Side-chain replacements in a minibinder against a cupin type-2 domain-containing protein

The target is a cupin type-2 domain-containing protein from Gammaproteobacteria.

Target sequence: MRTVHVIEAGRTPAPVKVVGETITILAGGDLTKPFEVHIQEGVQGGGPPLHFHPWDEAFYVIDGQVEVTVAGQSTTVSPGGYVHIPAGSIHAYKNISPTAKMIGVVSDPRGGQFFAALDQLKVPEDLPRILEISEGFGVTFLLPKSPGHA

Starting binder sequence: SLNRPVQVQFPPVKGLDGKEIQVSLVVMPDGEPKYAVSRRDWNKLTDEQKADIDRKADRIEEILRSR

Here is the predicted structure of the unmutated complex.
Amino acid sequence: MRTVHVIEAGRTPAPVKVVGETITILAGGDLTKPFEVHIQEGVQGGGPPLHFHPWDEAFYVIDGQVEVTVAGQSTTVSPGGYVHIPAGSIHAYKNISPTAKMIGVVSDPRGGQFFAALDQLKVPEDLPRILEISEGFGVTFLLPKSPGHA
Amino acid sequence: SLNRPVQVQFPPVKGLDGKEIQVSLVVMPDGEPKYAVSRRDWNKLTDEQKADIDRKADRIEEILRSR
Repeated sequence: MRTVHVIEAGRTPAPVKVVGETITILAGGDLTKPFEVHIQEGVQGGGPPLHFHPWDEAFYVIDGQVEVTVAGQSTTVSPGGYVHIPAGSIHAYKNISPTAKMIGVVSDPRGGQFFAALDQLKVPEDLPRILEISEGFGVTFLLPKSPGHA
Repeated sequence: SLNRPVQVQFPPVKGLDGKEIQVSLVVMPDGEPKYAVSRRDWNKLTDEQKADIDRKADRIEEILRSR
């Protein structure tokens, strides 16, 4: 099933739009098991809130700065920096520079399939659909707690 | 206030399907509480189990607020 996979400069696939982030899936699905590779680009404030999923995720920052929260700790990652997030880890990241660009790698073809399934969906208009799709891929965004402490 | 999210794991509970379900409370830097658990797993808990988790979370939030 798997063959050599080469993408020349200037011939990358058309990107998908994932809640304001532009994601170009370079290697995904059955082509590249055991992992998927993508380029992610966005603007200040972009990035997912706290969530977890059943695959490892890693990224390498090419440009800009990204604030990453993993296991209750936050750090700023600059160009040349690398983050590895083990499967099941609660994490978030947010672009804190005007623009940011990184290479992402995940240990499951579902990562890229998830991004493609979210293509063109928008917050807040499509939030219920985004959450439904997310659950179907095993991506869990943290649930709001009811306000029982007032 | 908090400099980063605070995460507290509760003891696992057995859901309606007999599987153990892990819920964690995450308190954000702005004080907003959230649960780390899937909607599907949360819905497998009984109302009593949900209420017990909420009570534990309320107590933790009170402790954090008093600091």

All structures and binding outcomes here are computed predictions, not measurements.

The first design gives the binder arginine in place of Lys34 and histidine in place of Tyr35, and predicted binding is severely impaired. In the starting binder's fourth strand, Lys34 rests on target Leu142, while Tyr35 pairs its backbone with target Leu143 and lies against Lys145. The variant cannot be placed reliably, so contacts cannot apportion the blame. The starting binder remains the incumbent.

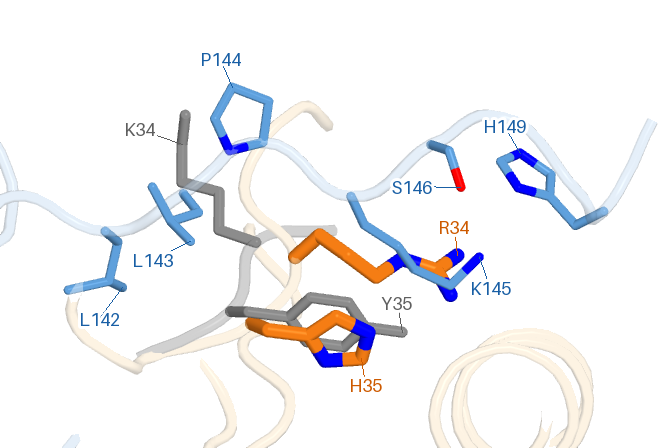
Arginine for Lys34 and histidine for Tyr35, overlaid on the earlier pose near target Leu142 to Ser146, with old side chains gray, new ones orange and target residues blue. Only one of the repeated predictions is pictured each time, with dashes for its possible hydrogen bonds; the description keeps to bonds found in a majority of the models.

Glutamine in place of both Pro5 and Arg39 is predicted to be beneficial. Binder loop residue 5 trades contact with target Thr69 for a hydrogen bond to the backbone of Gly72, which proline cannot donate. Binder position 39 still touches target Leu143. Neither replacement is tested alone, and both enter the new incumbent.

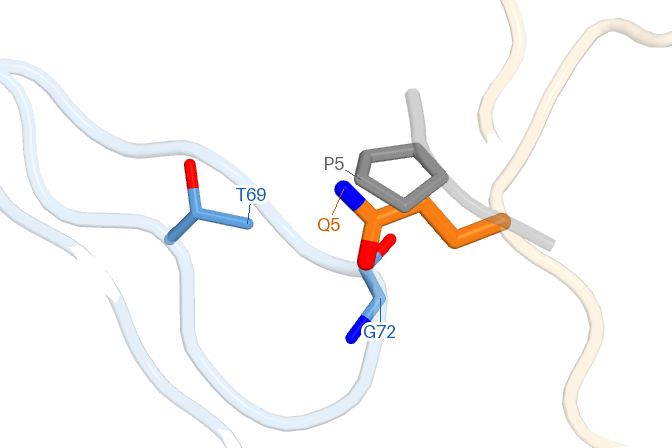
Glutamine for Pro5, with target Thr69 and Gly72.

With glutamate in place of Gln7 and tyrosine in place of Arg40, computed affinity is essentially unchanged. Binder position 7 only grazes target Ile90 either way. Tyr40 keeps arginine's contact with target Glu135 but not its salt bridge, suggesting that this charge pair is dispensable. The incumbent stays.

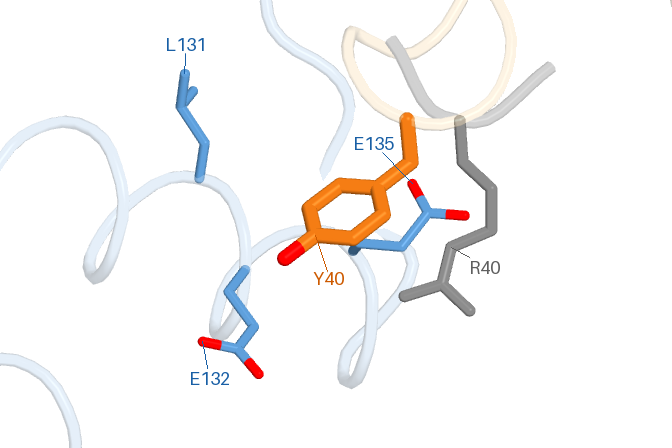
Tyrosine for Arg40, with target Leu131, Glu132 and Glu135.

Bearing lysine in place of Ala36 and threonine in place of Ser38, the binder is predicted to bind much more strongly. Ala36 touches target Leu142, whereas the longer lysine reaches target Phe52, plausibly laying its hydrocarbon stem against the ring. Thr38 keeps serine's contact with target Glu135, and binder Gln39 picks up target Leu131. The gain comes despite three polar links lost elsewhere and belongs to the pair, which joins the incumbent.

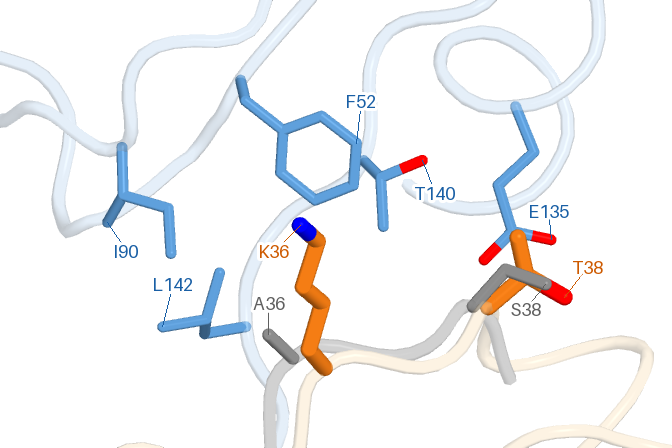
Lysine for Ala36 and threonine for Ser38, with target Phe52, Glu135 and Leu142.

A design with arginine in place of both Tyr35 and Asp58 is expected to bind far less tightly than the incumbent and is dropped. Both original residues engage target Lys145, by packing and by a salt bridge respectively. Two new positive charges could repel that lysine, though the variant yields no dependable pose to check.

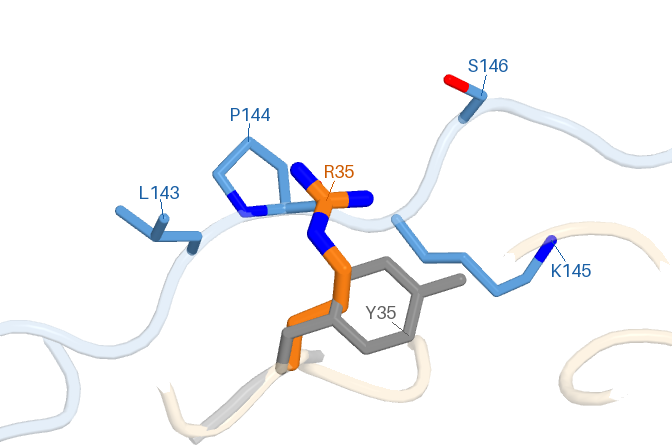
Arginine for Tyr35, overlaid on the earlier pose near target Leu143 to Ser146.

Modelled engagement of the target persists about unchanged with alanine in place of Ser66. Neither residue, near the end of the binder's second helix, makes lasting contact with the target, and the incumbent keeps serine.

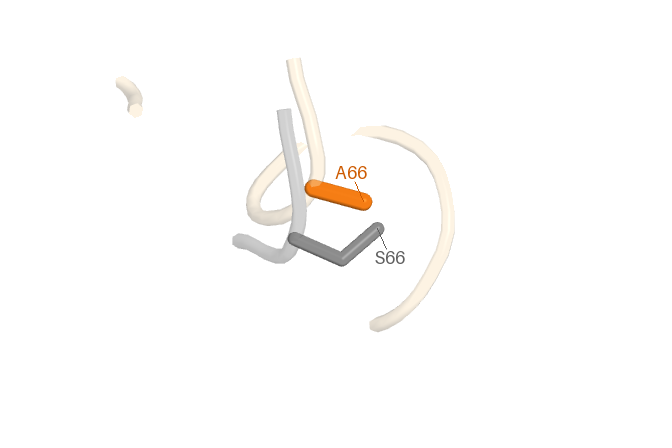
Alanine for Ser66, with no target residue near enough to draw.

With tyrosine in place of Lys34, predicted binding is improved. The ring retains lysine's contacts with target Leu50, Leu142 and Leu143 and adds Pro144, a nonpolar patch that probably suits an aromatic group better than a charged one. Three links also return: binder Gln5 to target Gly72, and binder Pro33 and Glu61 to target Lys145. This design becomes the incumbent.

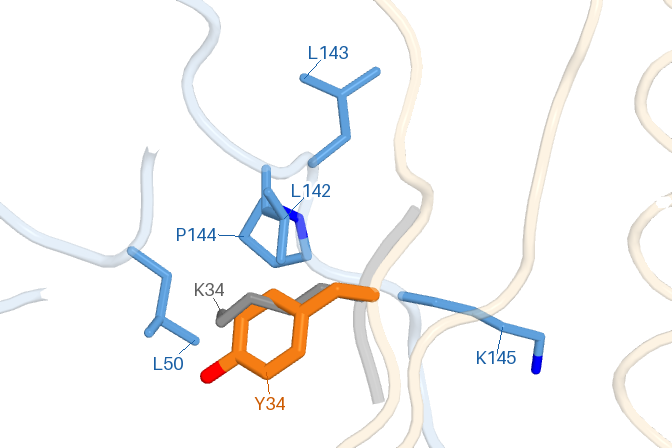
Tyrosine for Lys34, with target Leu50 and Leu142 to Lys145.

Lysine in place of Met28 is predicted to be highly detrimental. This residue of the binder's third strand still meets target Leu50, but binder Val26 loses target Ile90. A charge is probably costly where methionine offers the leucine a nonpolar surface, and Met28 is retained.

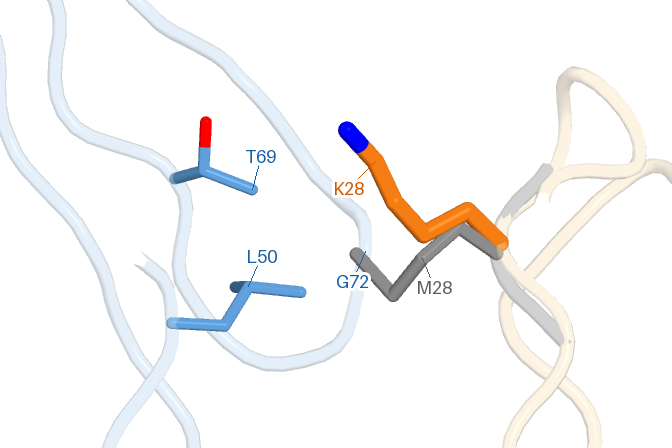
Lysine for Met28, with target Leu50, Thr69 and Gly72.

With aspartate in place of Pro33, computed affinity is reduced. The backbone hydrogen bond from this fourth-strand position to target Lys145 survives, but proline's packing against target Lys145 and Pro147 disappears. The ring therefore seems to contribute in its own right, and it stays.

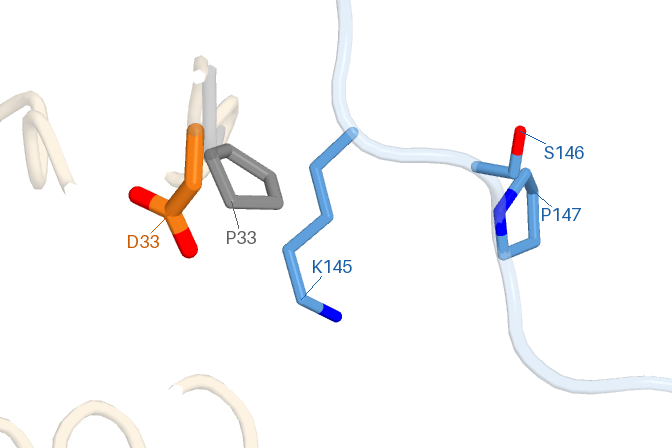
Aspartate for Pro33, with target Lys145, Ser146 and Pro147.

Carrying glycine in place of Asp54 and threonine in place of Arg65, both in its second helix, the binder is predicted to bind about as strongly. Position 54 only brushes target Lys145 in either form. Thr65 gives up arginine's hydrogen bonds to the backbone of target Gly148 and His149, which apparently matter little. Neither replacement is kept.

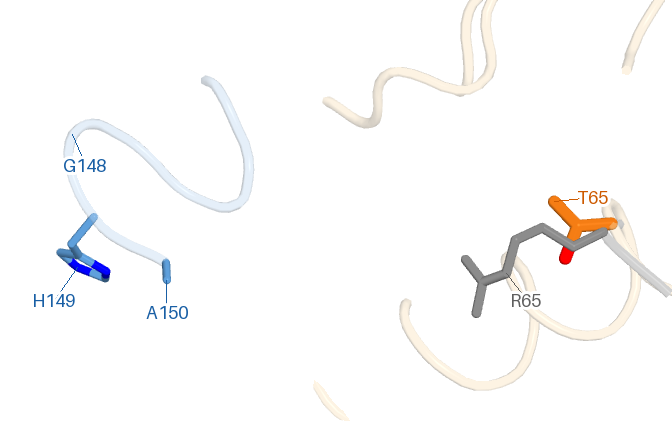
Threonine for Arg65, with target Gly148, His149 and Ala150.

Taken alone, lysine in place of Glu62 is expected to leave binding about as tight as the incumbent's. This binder helix position has no stable target contact with either charge, and the replacement is set aside.

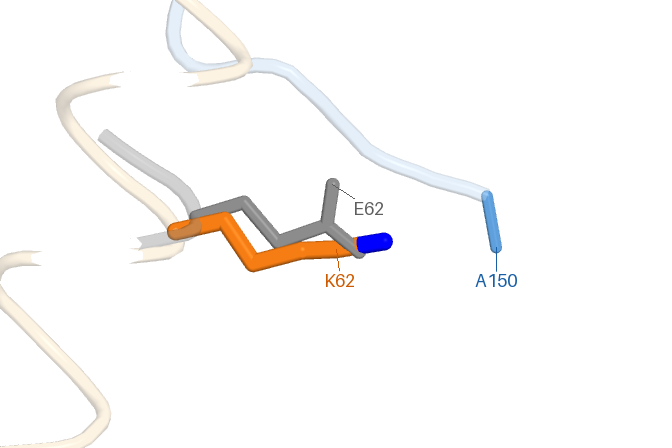
Lysine for Glu62, with target Ala150.

With proline in place of Asn3 and glutamate in place of Met28, modelled engagement wanes sharply. Binder residue 3 loses its backbone hydrogen bond to target Gln73, and Glu28 scarcely reaches target Leu50. Binder Gln5 and Pro29 lose links to target Gly72, as does binder Glu61 to target Lys145. A charge at position 28 is again a plausible cause, though not isolated here. The incumbent stands.

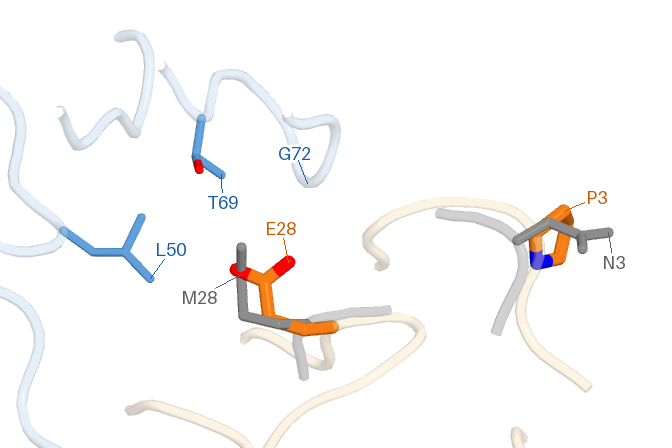
Glutamate for Met28 and proline for Asn3, with target Leu50, Thr69 and Gly72.

Predicted binding is preserved with phenylalanine in place of Tyr34. The binder's ring still contacts target Leu50, Leu142, Leu143 and Pro144, which suggests that tyrosine's benefit comes from its aromatic surface and needs no hydroxyl. The incumbent keeps tyrosine.

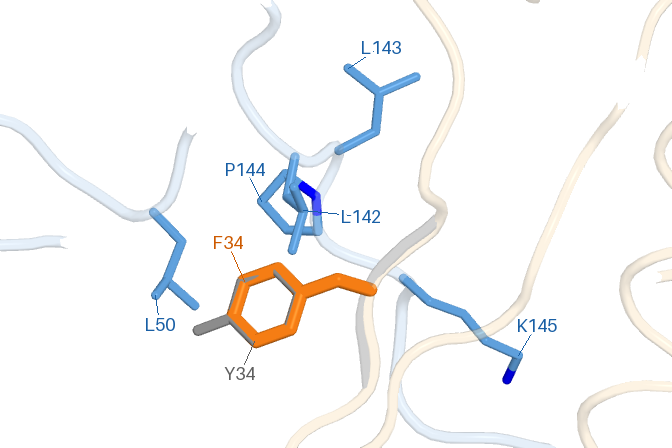
Phenylalanine for Tyr34, with target Leu50 and Leu142 to Lys145.

Tyrosine in place of Thr38, together with valine in place of Trp42, is computed to be strongly detrimental. Binder loop residue 38 still touches target Glu135 and Thr140, while the small valine in the first helix hardly reaches target Leu143, against which tryptophan rests. Either lost packing or added bulk in the loop could be responsible. Both replacements are discarded.

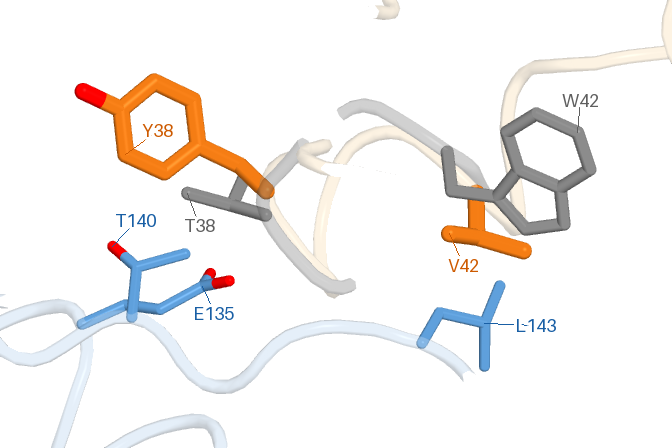
Tyrosine for Thr38 and valine for Trp42, with target Glu135, Thr140 and Leu143.

With proline in place of Asn3 and threonine in place of Lys19, predicted affinity is about unchanged. The binder's hydrogen bond to target Gln73 goes again, and position 19 makes no lasting contact either way. Tolerance of Pro3 here points to Glu28 as the likelier cause of the earlier loss. The incumbent is unaltered.

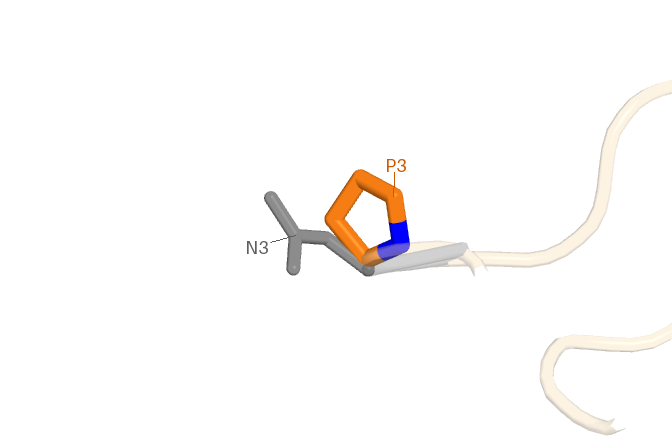
Proline for Asn3, with no target residue near enough to draw.

Bearing alanine in place of Val26 and threonine in place of Tyr35, the binder is predicted to bind much less strongly. Alanine only skims target Ile90 and Leu142, where valine sits snugly. Thr35 keeps the backbone pairing with target Leu143 but loses the ring's contact with Lys145, and the hydrogen bonds from binder Gln5 and Pro33 vanish. New contacts from binder Lys36 to target Ile90 and binder Asp54 to target Ser146 apparently cannot compensate for shrinking both strand residues, and the design is dropped.

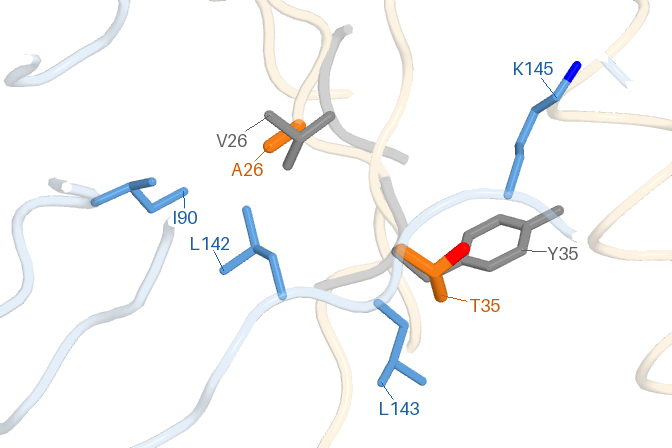
Threonine for Tyr35 and alanine for Val26, with target Ile90, Leu142, Leu143 and Lys145.

On its own, glutamate in place of Asp54 is expected to give binding about as tight as the incumbent's. The binder's longer acid still makes only glancing contact with target Lys145, and it is not adopted.

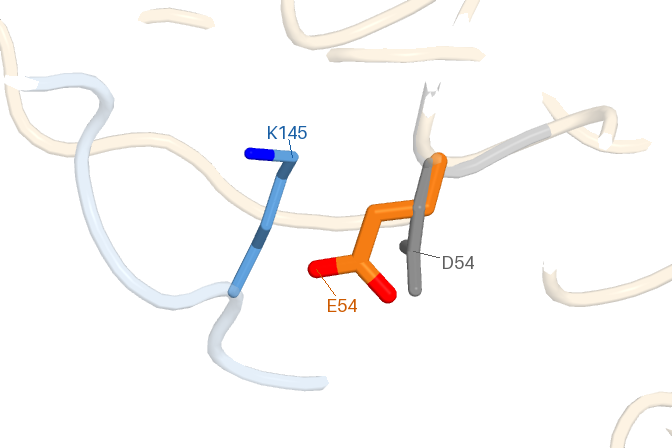
Glutamate for Asp54, with target Lys145.

With leucine in place of both Arg4 and Trp42, modelled engagement holds roughly steady. Binder position 4 remains at the fringe of target Gln73, and Leu42 loses most of tryptophan's contact with target Leu143. Losing that contact is thus unlikely by itself to explain the result for Tyr38 with Val42. The incumbent stays.

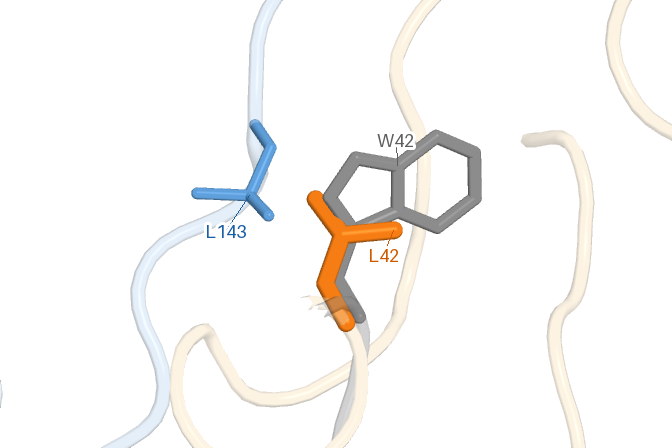
Leucine for Trp42, with target Leu143.

With tyrosine in place of Val37, predicted binding is greatly impaired. Valine in this binder loop nestles against target Leu143, whereas tyrosine only grazes target Thr140, Phe141 and Leu143. Binder Arg40 also loses its backbone hydrogen bond to target Glu135. The ring may be too large for the space and displace the loop, and valine is kept.

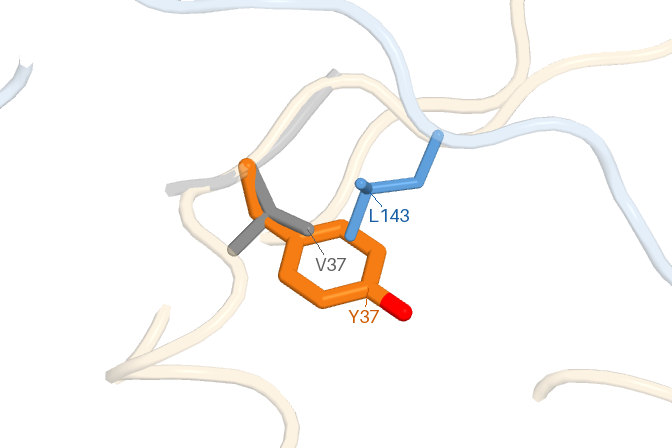
Tyrosine for Val37, with target Leu143.

The best design overall is the incumbent carrying Gln5, Tyr34, Lys36, Thr38 and Gln39. Its interface is modelled with confidence, and it is predicted to bind far better than the starting binder.

Final binder sequence: SLNRQVQVQFPPVKGLDGKEIQVSLVVMPDGEPYYKVTQRDWNKLTDEQKADIDRKADRIEEILRSR

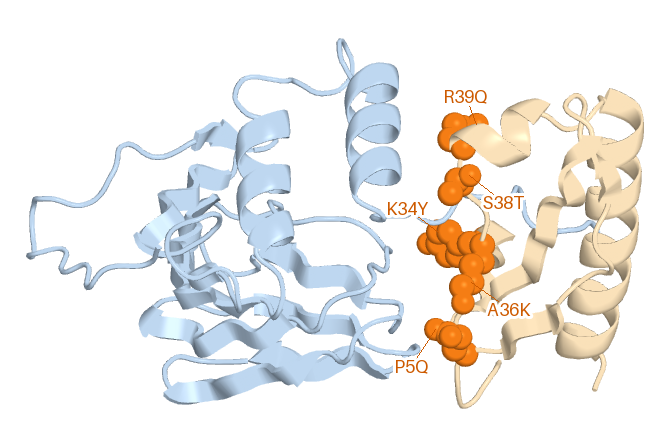
The final complex, with the target pale blue, the binder pale orange and side chains that differ from the start as orange spheres.

The predictions favor a binder strand that pairs its backbone with target Leu143 and Lys145, surrounded by well-fitted nonpolar surfaces. Single replacements support an aromatic ring at binder position 34, proline at 33, methionine at 28 against target Leu50, and a compact valine at 37 against target Leu143. Paired replacements support binder Lys36, which reaches target Phe52, together with Thr38, and Gln5 together with Gln39. They also favor keeping Val26, and keeping Tyr35 and the acidic Asp58 around target Lys145.

The predictions argue against charge at binder position 28, aspartate at 33, a bulky ring at 37, arginines around target Lys145, shrinking 26 and 35 together, and combining Tyr38 with Val42. Peripheral polar contacts from binder positions 3 and 65, and the salt bridge from 40, appear expendable.